On the archaeal cell division protein SepF, the binder covers one face of a helix and the strands and loops beside it. The helix presents polar and charged side chains, while hydrophobic residues line its junction with the strands.

SepF sequence: MVANSPQMRRIPDEQFFDLRNWSADKAEDYGEKASMLVHTMMLSKAEQVNQITTELHDGNIILIDFTPLTSDQETLHKILAELERAVADVDGDLVGVSQKWIVITPKSVRVSRKKLAL

Starting antibody Fv: VH: QVQLVQSGAEVKKPGASVKVSCKAFGYTSTVLFMHWVRQAPGQGLEWVGWILPVIGTTNYAQKFQGRVTMTRDTSISTAYMELSRLRSDDTAVYYCARTSGDSLALAIWGQGTMVTVSS VL: DIQMTQSPSSVSASVGDRVTIACRASESISNDLNWYQQRPGKAPQLLIYAADNLESGVPSRFSGSGSGTDFTLTINSLQPEDFATYYCQQDRSTPTTFGGGTKLEIK

Predicted starting complex, target first:
Amino acid sequence: MVANSPQMRRIPDEQFFDLRNWSADKAEDYGEKASMLVHTMMLSKAEQVNQITTELHDGNIILIDFTPLTSDQETLHKILAELERAVADVDGDLVGVSQKWIVITPKSVRVSRKKLAL
Amino acid sequence: QVQLVQSGAEVKKPGASVKVSCKAFGYTSTVLFMHWVRQAPGQGLEWVGWILPVIGTTNYAQKFQGRVTMTRDTSISTAYMELSRLRSDDTAVYYCARTSGDSLALAIWGQGTMVTVSS
Amino acid sequence: DIQMTQSPSSVSASVGDRVTIACRASESISNDLNWYQQRPGKAPQLLIYAADNLESGVPSRFSGSGSGTDFTLTINSLQPEDFATYYCQQDRSTPTTFGGGTKLEIK
Repeated sequence: MVANSPQMRRIPDEQFFDLRNWSADKAEDYGEKASMLVHTMMLSKAEQVNQITTELHDGNIILIDFTPLTSDQETLHKILAELERAVADVDGDLVGVSQKWIVITPKSVRVSRKKLAL
Repeated sequence: QVQLVQSGAEVKKPGASVKVSCKAFGYTSTVLFMHWVRQAPGQGLEWVGWILPVIGTTNYAQKFQGRVTMTRDTSISTAYMELSRLRSDDTAVYYCARTSGDSLALAIWGQGTMVTVSS
Repeated sequence: DIQMTQSPSSVSASVGDRVTIACRASESISNDLNWYQQRPGKAPQLLIYAADNLESGVPSRFSGSGSGTDFTLTINSLQPEDFATYYCQQDRSTPTTFGGGTKLEIK
């Protein structure tokens, strides 16, 4: 028995479309050429900023837990100012979420301020 | 150019609460610290606390701990300071003041809000 | 907490004079010292940050110096608008603290 493939809808031959080839090509393209990564990290040292800005310039999203720095106002201030500048340079977005996370995004990605209802 | 505009003067009785607002105009950033500083008549400057608007974390001077609450609404670029259980020695001008990206110095100040506590 | 002591508490001077105001921290604050000017009935204004950096728009007759525990604000060639109260502030540790102020009056 072929793996449930015969359940597909009948359409004219020109419009028929082989899902196996289409699905495989799509999956391989996504797997080999992920267009964007979402990173998570705990930010505890100023030295980590270079890695964050590199990932941002590479077109990636970063979720940052800044909890380790809440007692170090000078370092937190310096890092946040750098991140705000880096985000502006790529025309991205910077948003605090739930008083724990800062989300930064690259060009063409925005964090919705609209909370989705359940 | 950034401006901070505070709510108007308040007259309160002992035991009441007051909530002062501070709205930012111009370039508004959520990553800069908003401080509250007060000045009793004829006296010097006294730090009350700060809020970091992007995340809402606060730090209060010990003498105000338990009586002060600092909040913000980033959608309208406004910070708030609420002081409860008022007493006559809380009579002061209350300033909001914000850092810049260049330093932790208080680069921009609101015009001040006079809060008078009297029987 | 770091205590900030200003001296003198007041000074009388004439237009054109040079005035120096001192600020001492109870422990080293490196260069984390700011100066503010407050004219009567107005909010304070930042003059100098990080001991010796002049804020944008502040006249060059104002200068700051010092590091560690001892700091000075110098005003060269006083102008009528300089008669005000001056405050130092440390921003190295929480709580941030202010000096008691120095009132500069016309002689």

All structures here are computed, and outcomes reflect predicted interface quality rather than measured affinity. Binder residues carry H: or L: for the heavy or light chain, numbered sequentially along each; unprefixed residues belong to SepF.

The first variant combines H:T30H and H:L104V. H:T30, in CDR-H1, only grazes E84, whereas H:L104, in CDR-H3, lies against Q73, E74 and H77 on the helix. The pair is predicted to impair binding severely. The variant cannot be placed reliably on the target, so its contacts are unknown. Valine may be too short to cover this stretch of helix.

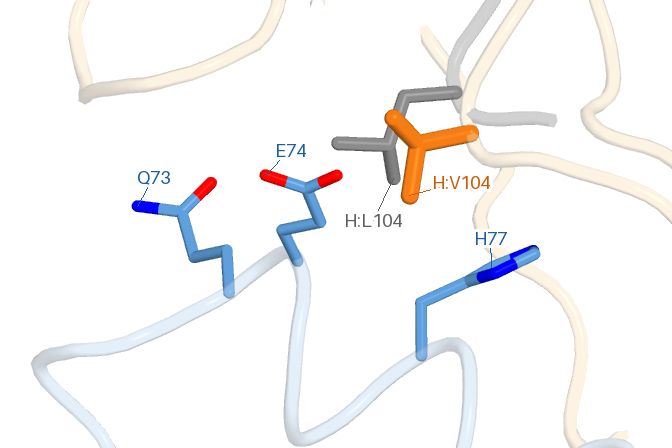
H:L104V beside Q73, E74 and H77, with the old side chain gray, the new one orange and target residues blue. Only one of the repeated predictions is pictured each time, with dashes for its possible hydrogen bonds; the text follows the consensus of the predictions, so the two can differ.

Again from the start, H:I55L and H:T57I alter CDR-H2. H:I55 touches F66 and I102, and H:T57 has no stable partner. Predicted affinity increases greatly, making this the running best. H:L55 keeps both contacts and adds the loop residues Q99 and K100, while H:I57 rests against Q99. The H:G56 backbone also hydrogen-bonds to Q99, and H:F33 reaches L76. Together the mutations probably seat CDR-H2 more closely against the target loop.

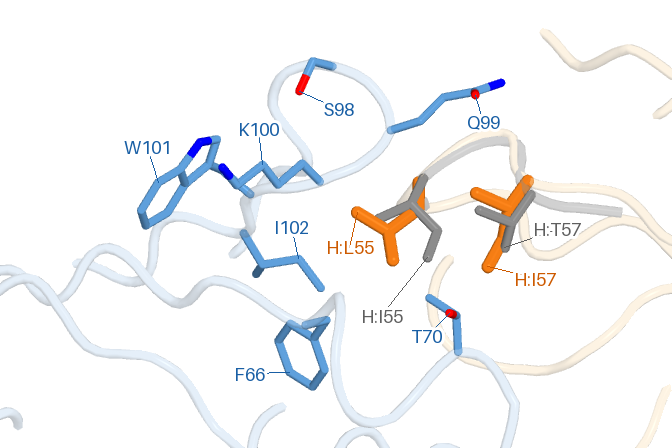
H:I55L and H:T57I near F66, Q99, K100 and I102.

Next, H:T30L replaces the threonine at the edge of E84, and H:G56I replaces the glycine whose backbone bonds to Q99. The combination is computed to be strongly unfavorable. H:L30 remains peripheral and the backbone bond survives, but H:I57 loses Q99. A branched residue may restrict a turn that glycine accommodates easily, although the contacts hardly explain so large an effect.

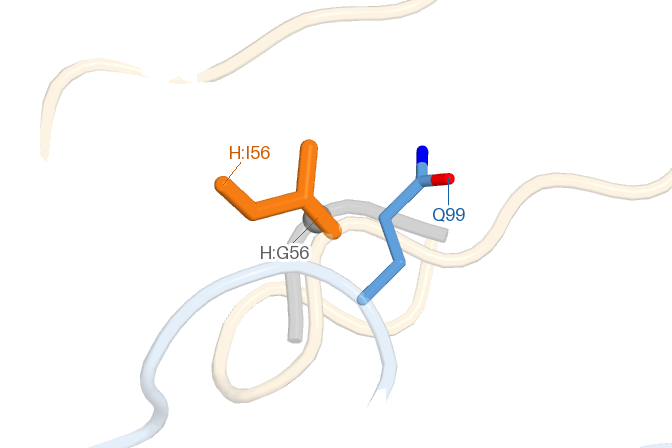
H:G56I next to Q99.

H:L55F enlarges the leucine lying among F66, Q99, K100 and I102, while H:G101Y adds a side chain where CDR-H3 only skims H77 and A81. This variant is predicted to improve binding, and both mutations are carried forward. H:F55 adds L80 and W101 to the leucine's partners. H:Y101 lies against A81 and E84, hydrogen-bonding to E84 and, through its backbone, to H77. The added aromatic surface appears to outweigh the loss of the H:Y27 bond to E84, the H:G56 bond to Q99 and the H:F33 contact with L76.

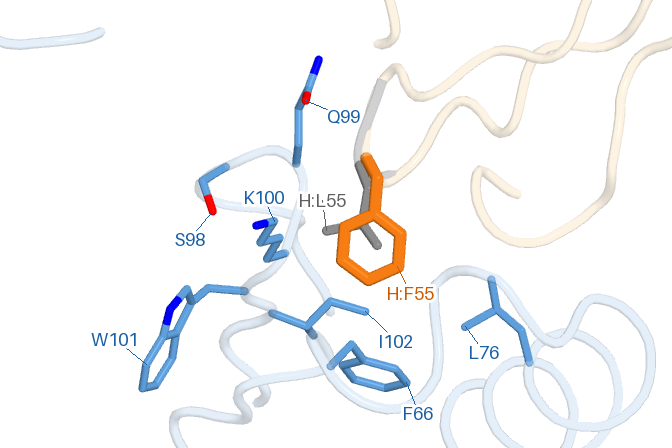
H:L55F among F66, Q99, K100, W101 and I102.

H:T28V changes a CDR-H1 residue with no lasting contact, and H:F55N removes the ring from the patch around F66, W101 and I102. Predicted affinity decreases. H:V28 is equally unengaged. H:N55 keeps F66 and Q99 and bonds to the Q99 backbone, but gives up L80, K100, W101 and I102. A hydrogen bond is probably poor compensation for that much packing.

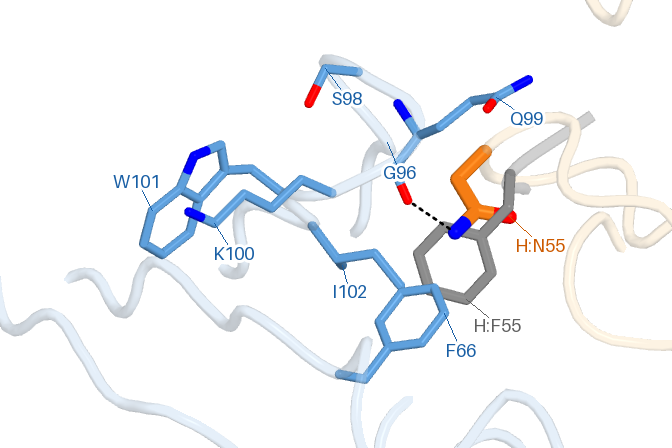
H:F55N with F66, Q99, W101 and I102.

H:I57T restores threonine at a position touching Q99, and L:D32K reverses a CDR-L1 charge that sits near the likewise negative E74. The pair is computed to be favorable and becomes the running best. H:T57 still touches Q99, while L:K32 forms a salt bridge with E74. Turning repulsion into attraction is a plausible explanation, though neither mutation is tested alone.

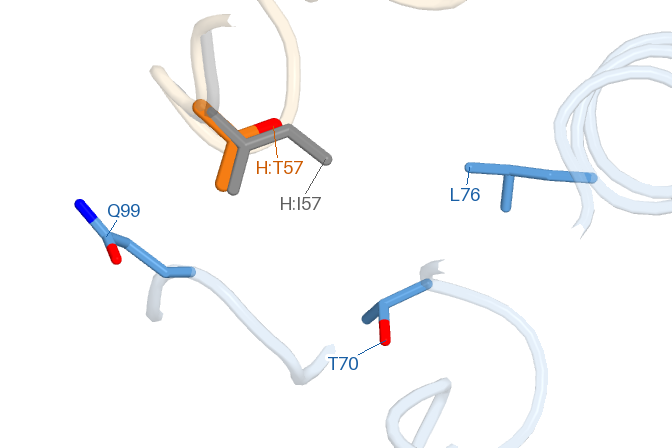
H:I57T near T70, L76 and Q99.

H:V31R puts a long, charged side chain where a CDR-H1 valine meets L80, E84 and L94. With it, H:L104T shortens the leucine covering Q73, E74 and H77. Predicted affinity decreases sharply, and modelling yields no dependable arrangement of the complex. Arginine may fit badly between the target leucines, and threonine may cover too little of the helix.

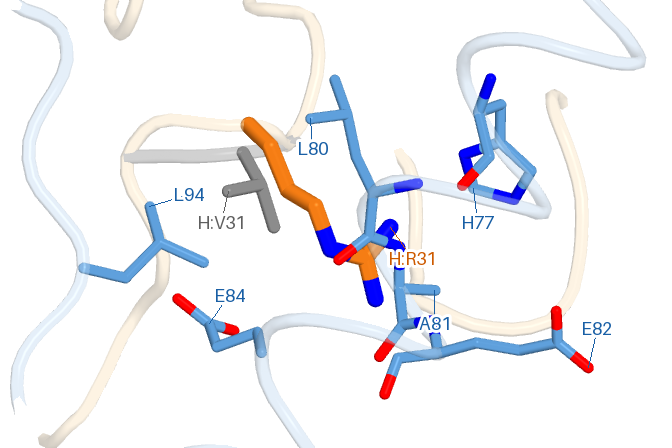
H:V31R, laid onto the earlier design's pose, near L80, E84 and L94.

H:V54L lengthens a CDR-H2 residue touching I102, and H:Y101G strips away the ring lying over A81 and E84. This combination is predicted to impair binding greatly. H:L54 reaches further, adding L80, L94, V95 and G96, but H:G101 scarcely meets the helix. H:V31 also loses L94, and H:L52 loses L80. The larger leucine may merely displace its neighbours, leaving the missing tyrosine uncompensated.

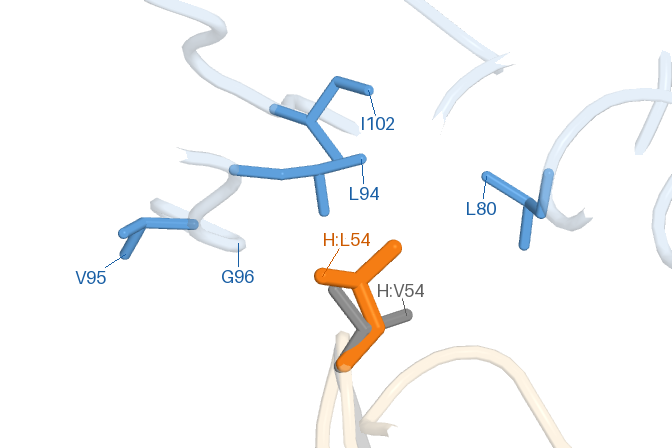
H:V54L against L80, L94, V95, G96 and I102.

H:L52I reshapes the CDR-H2 leucine resting on L76 and L80, while H:Y101R replaces the tyrosine bonded to H77 and E84. Predicted affinity is essentially unchanged, so the running best stays. H:I52 only brushes the target leucines. H:R101 bonds to the A81 backbone and lies along A81 and R85, despite the latter's like charge. Elsewhere, H:T30 and H:T99 gain hydrogen bonds to E84 and H77, respectively. Gains and losses seem to cancel, suggesting that another long side chain can partly stand in for tyrosine.

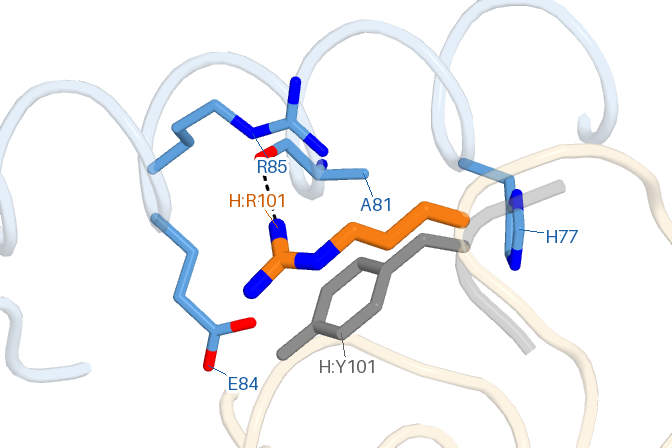
H:Y101R alongside H77, A81, E84 and R85.

In CDR-H3, H:T99Y enlarges a residue in marginal contact with H77, and H:S100N replaces a serine whose backbone bonds to that histidine. The result is computed to be highly unfavorable. H:Y99 now presses against H77, but H:N100 disengages, and H:Y101 loses its bond to H77 and its hold on E84. Extra bulk probably distorts the loop that presents these groups.

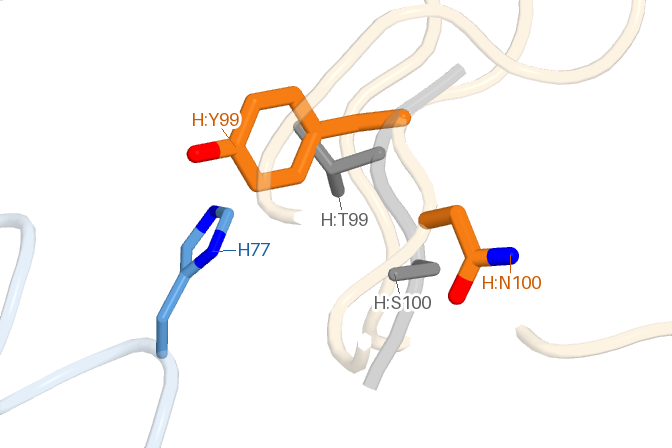
H:T99Y and H:S100N around H77.

H:F33I removes a CDR-H1 ring from Q73, and H:V54G deletes the side chain touching I102. A large decrease in predicted affinity follows. H:I33 makes only glancing contact with Q73, as does H:G54 with G96. H:F55 leaves Q99 and K100 for L80, V95 and G96, perhaps slipping into the space vacated by valine. A residue with modest contacts may thus matter by positioning its neighbour.

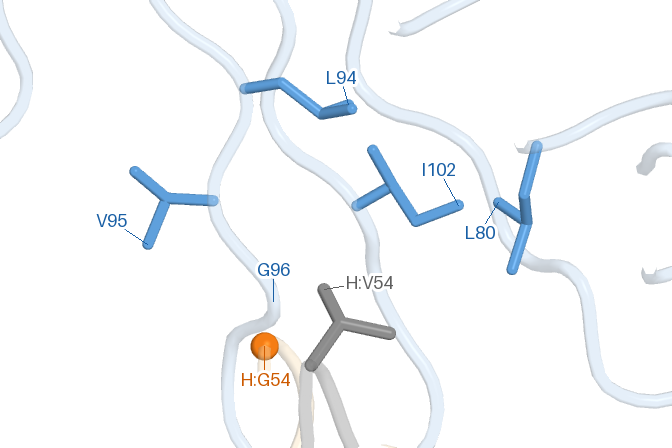
H:V54G near L80, V95, G96 and I102.

H:W50N and H:L52F alter the CDR-H2 tryptophan against Q73 and the leucine against L76 and L80. Together they are predicted to impair binding markedly. H:N50 finds no consistent partner, while H:F52 keeps both target leucines. H:V54 loses I102, and H:Y101 loses its bond to H77 and its packing against E84. Redistributing bulk may shift how the whole heavy chain sits.

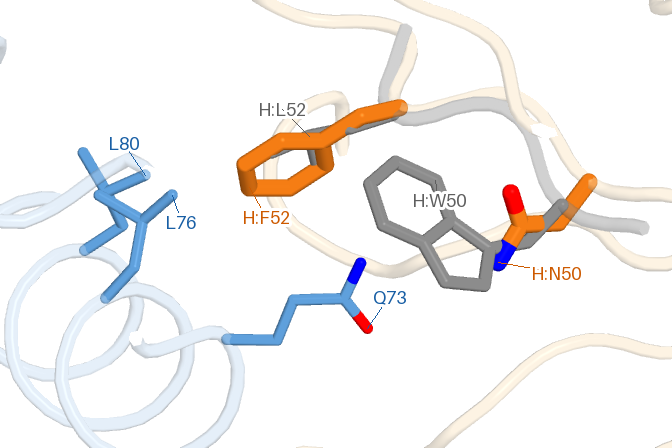
H:W50N and H:L52F facing Q73, L76 and L80.

H:F55R and H:Y101E exchange two rings for charges, one at the F66 and I102 patch, the other over A81 and E84. Predicted affinity decreases steeply. H:R55 gains a salt bridge with D65 and hydrogen bonds to T67 and the K100 backbone, but abandons W101 and I102. H:E101 retains only the backbone bond to H77, possibly because E84 repels its side chain. The new polar contacts apparently cannot replace the lost packing.

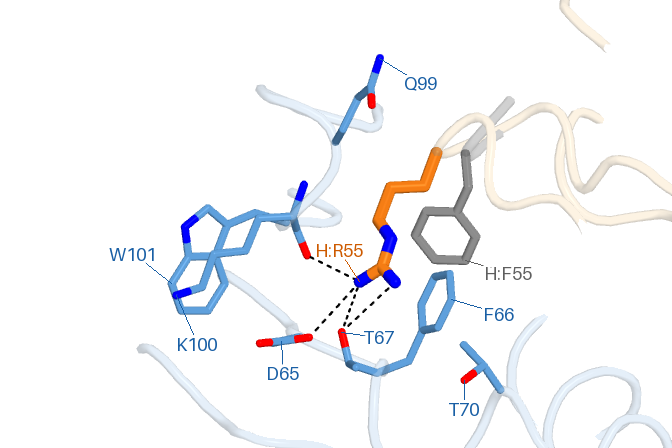
H:F55R with D65, F66, T67, Q99 and K100.

H:F55Q substitutes a neutral amide for the ring spanning F66 and Q99 through I102, and H:T57I changes the threonine touching Q99. This pairing is computed to be very unfavorable. H:Q55 makes only a backbone-to-backbone bond with G96, and H:I57 moves to I102. Since earlier running bests accommodate H:I57, losing the hydrophobic residue at H:55 is the likelier cause.

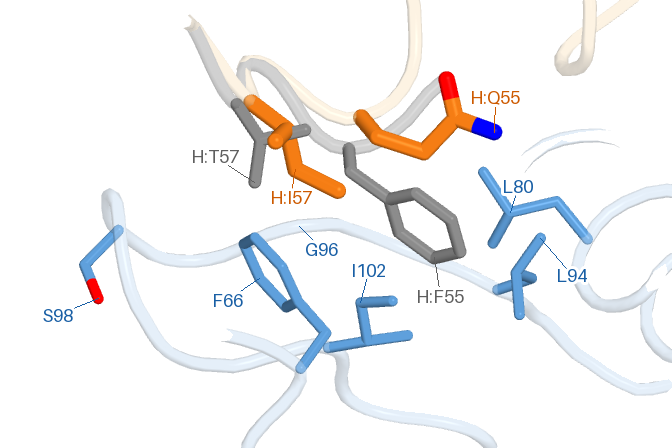
H:F55Q and H:T57I near F66, G96 and I102, with the old binder laid onto the new pose.

H:F55I puts isoleucine back in that same patch, while H:S100G trims the serine whose backbone bonds to H77. The variant is predicted to impair binding. H:G100 preserves the bond, and H:I55 keeps F66, Q99 and I102 but misses K100 and W101. H:T57 loses Q99, and L:T94 loses a hydrogen bond to Q73. Reduced coverage and a more flexible CDR-H3 could both contribute.

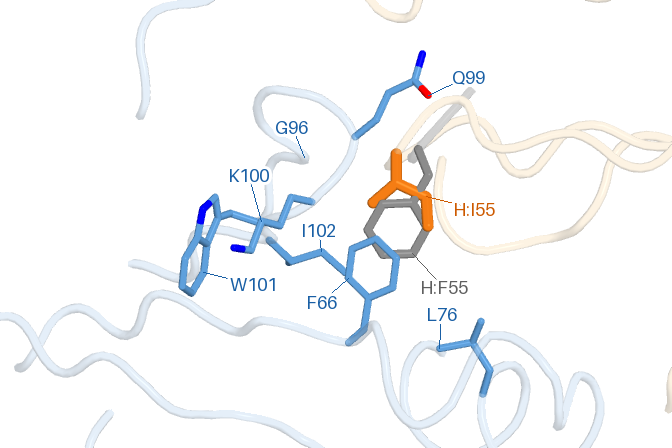
H:F55I among F66, Q99, K100, W101 and I102.

The best design overall carries H:I55F, H:G101Y and L:D32K relative to the start, and its predicted binding is far stronger, with a confidently modelled interface.

Its sequence: VH: QVQLVQSGAEVKKPGASVKVSCKAFGYTSTVLFMHWVRQAPGQGLEWVGWILPVFGTTNYAQKFQGRVTMTRDTSISTAYMELSRLRSDDTAVYYCARTSYDSLALAIWGQGTMVTVSS VL: DIQMTQSPSSVSASVGDRVTIACRASESISNKLNWYQQRPGKAPQLLIYAADNLESGVPSRFSGSGSGTDFTLTINSLQPEDFATYYCQQDRSTPTTFGGGTKLEIK

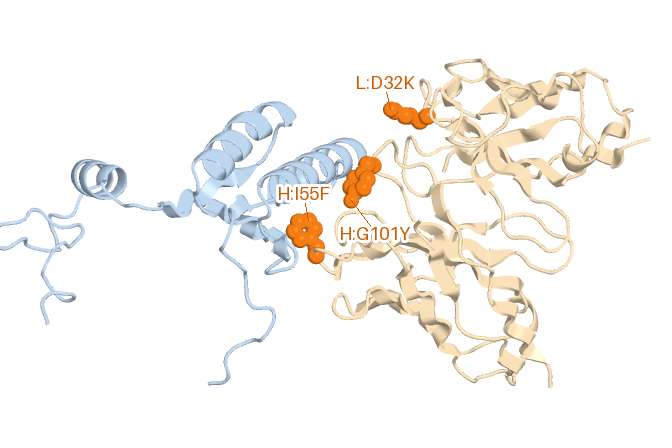
The whole complex, with SepF pale blue, the binder pale orange and the side chains of H:F55, H:Y101 and L:K32 as orange spheres.

Because the mutations come in pairs, preferences at single positions remain inferences. The predictions favor a large hydrophobic side chain at H:55, with phenylalanine best among those tried, to cover F66 and Q99 through I102. Around it, the moderately sized aliphatic residues H:V31, H:L52 and H:V54 meet L76, L80, L94 and I102. Along the helix, they favor tyrosine or possibly another long side chain at H:101, a positive charge at L:32 opposite E74, aromatic rings at H:33 and H:50 against Q73, and leucine at H:104. Small residues at H:99 and H:100 seem to let the CDR-H3 backbone bond to H77.

The predictions argue against polar or charged residues at H:55, glycine or glutamate at H:101, shortening H:104, and crowding H:31, H:56 or H:99. Above all, they disfavor new contacts that come at the cost of dislodging well-placed neighbours.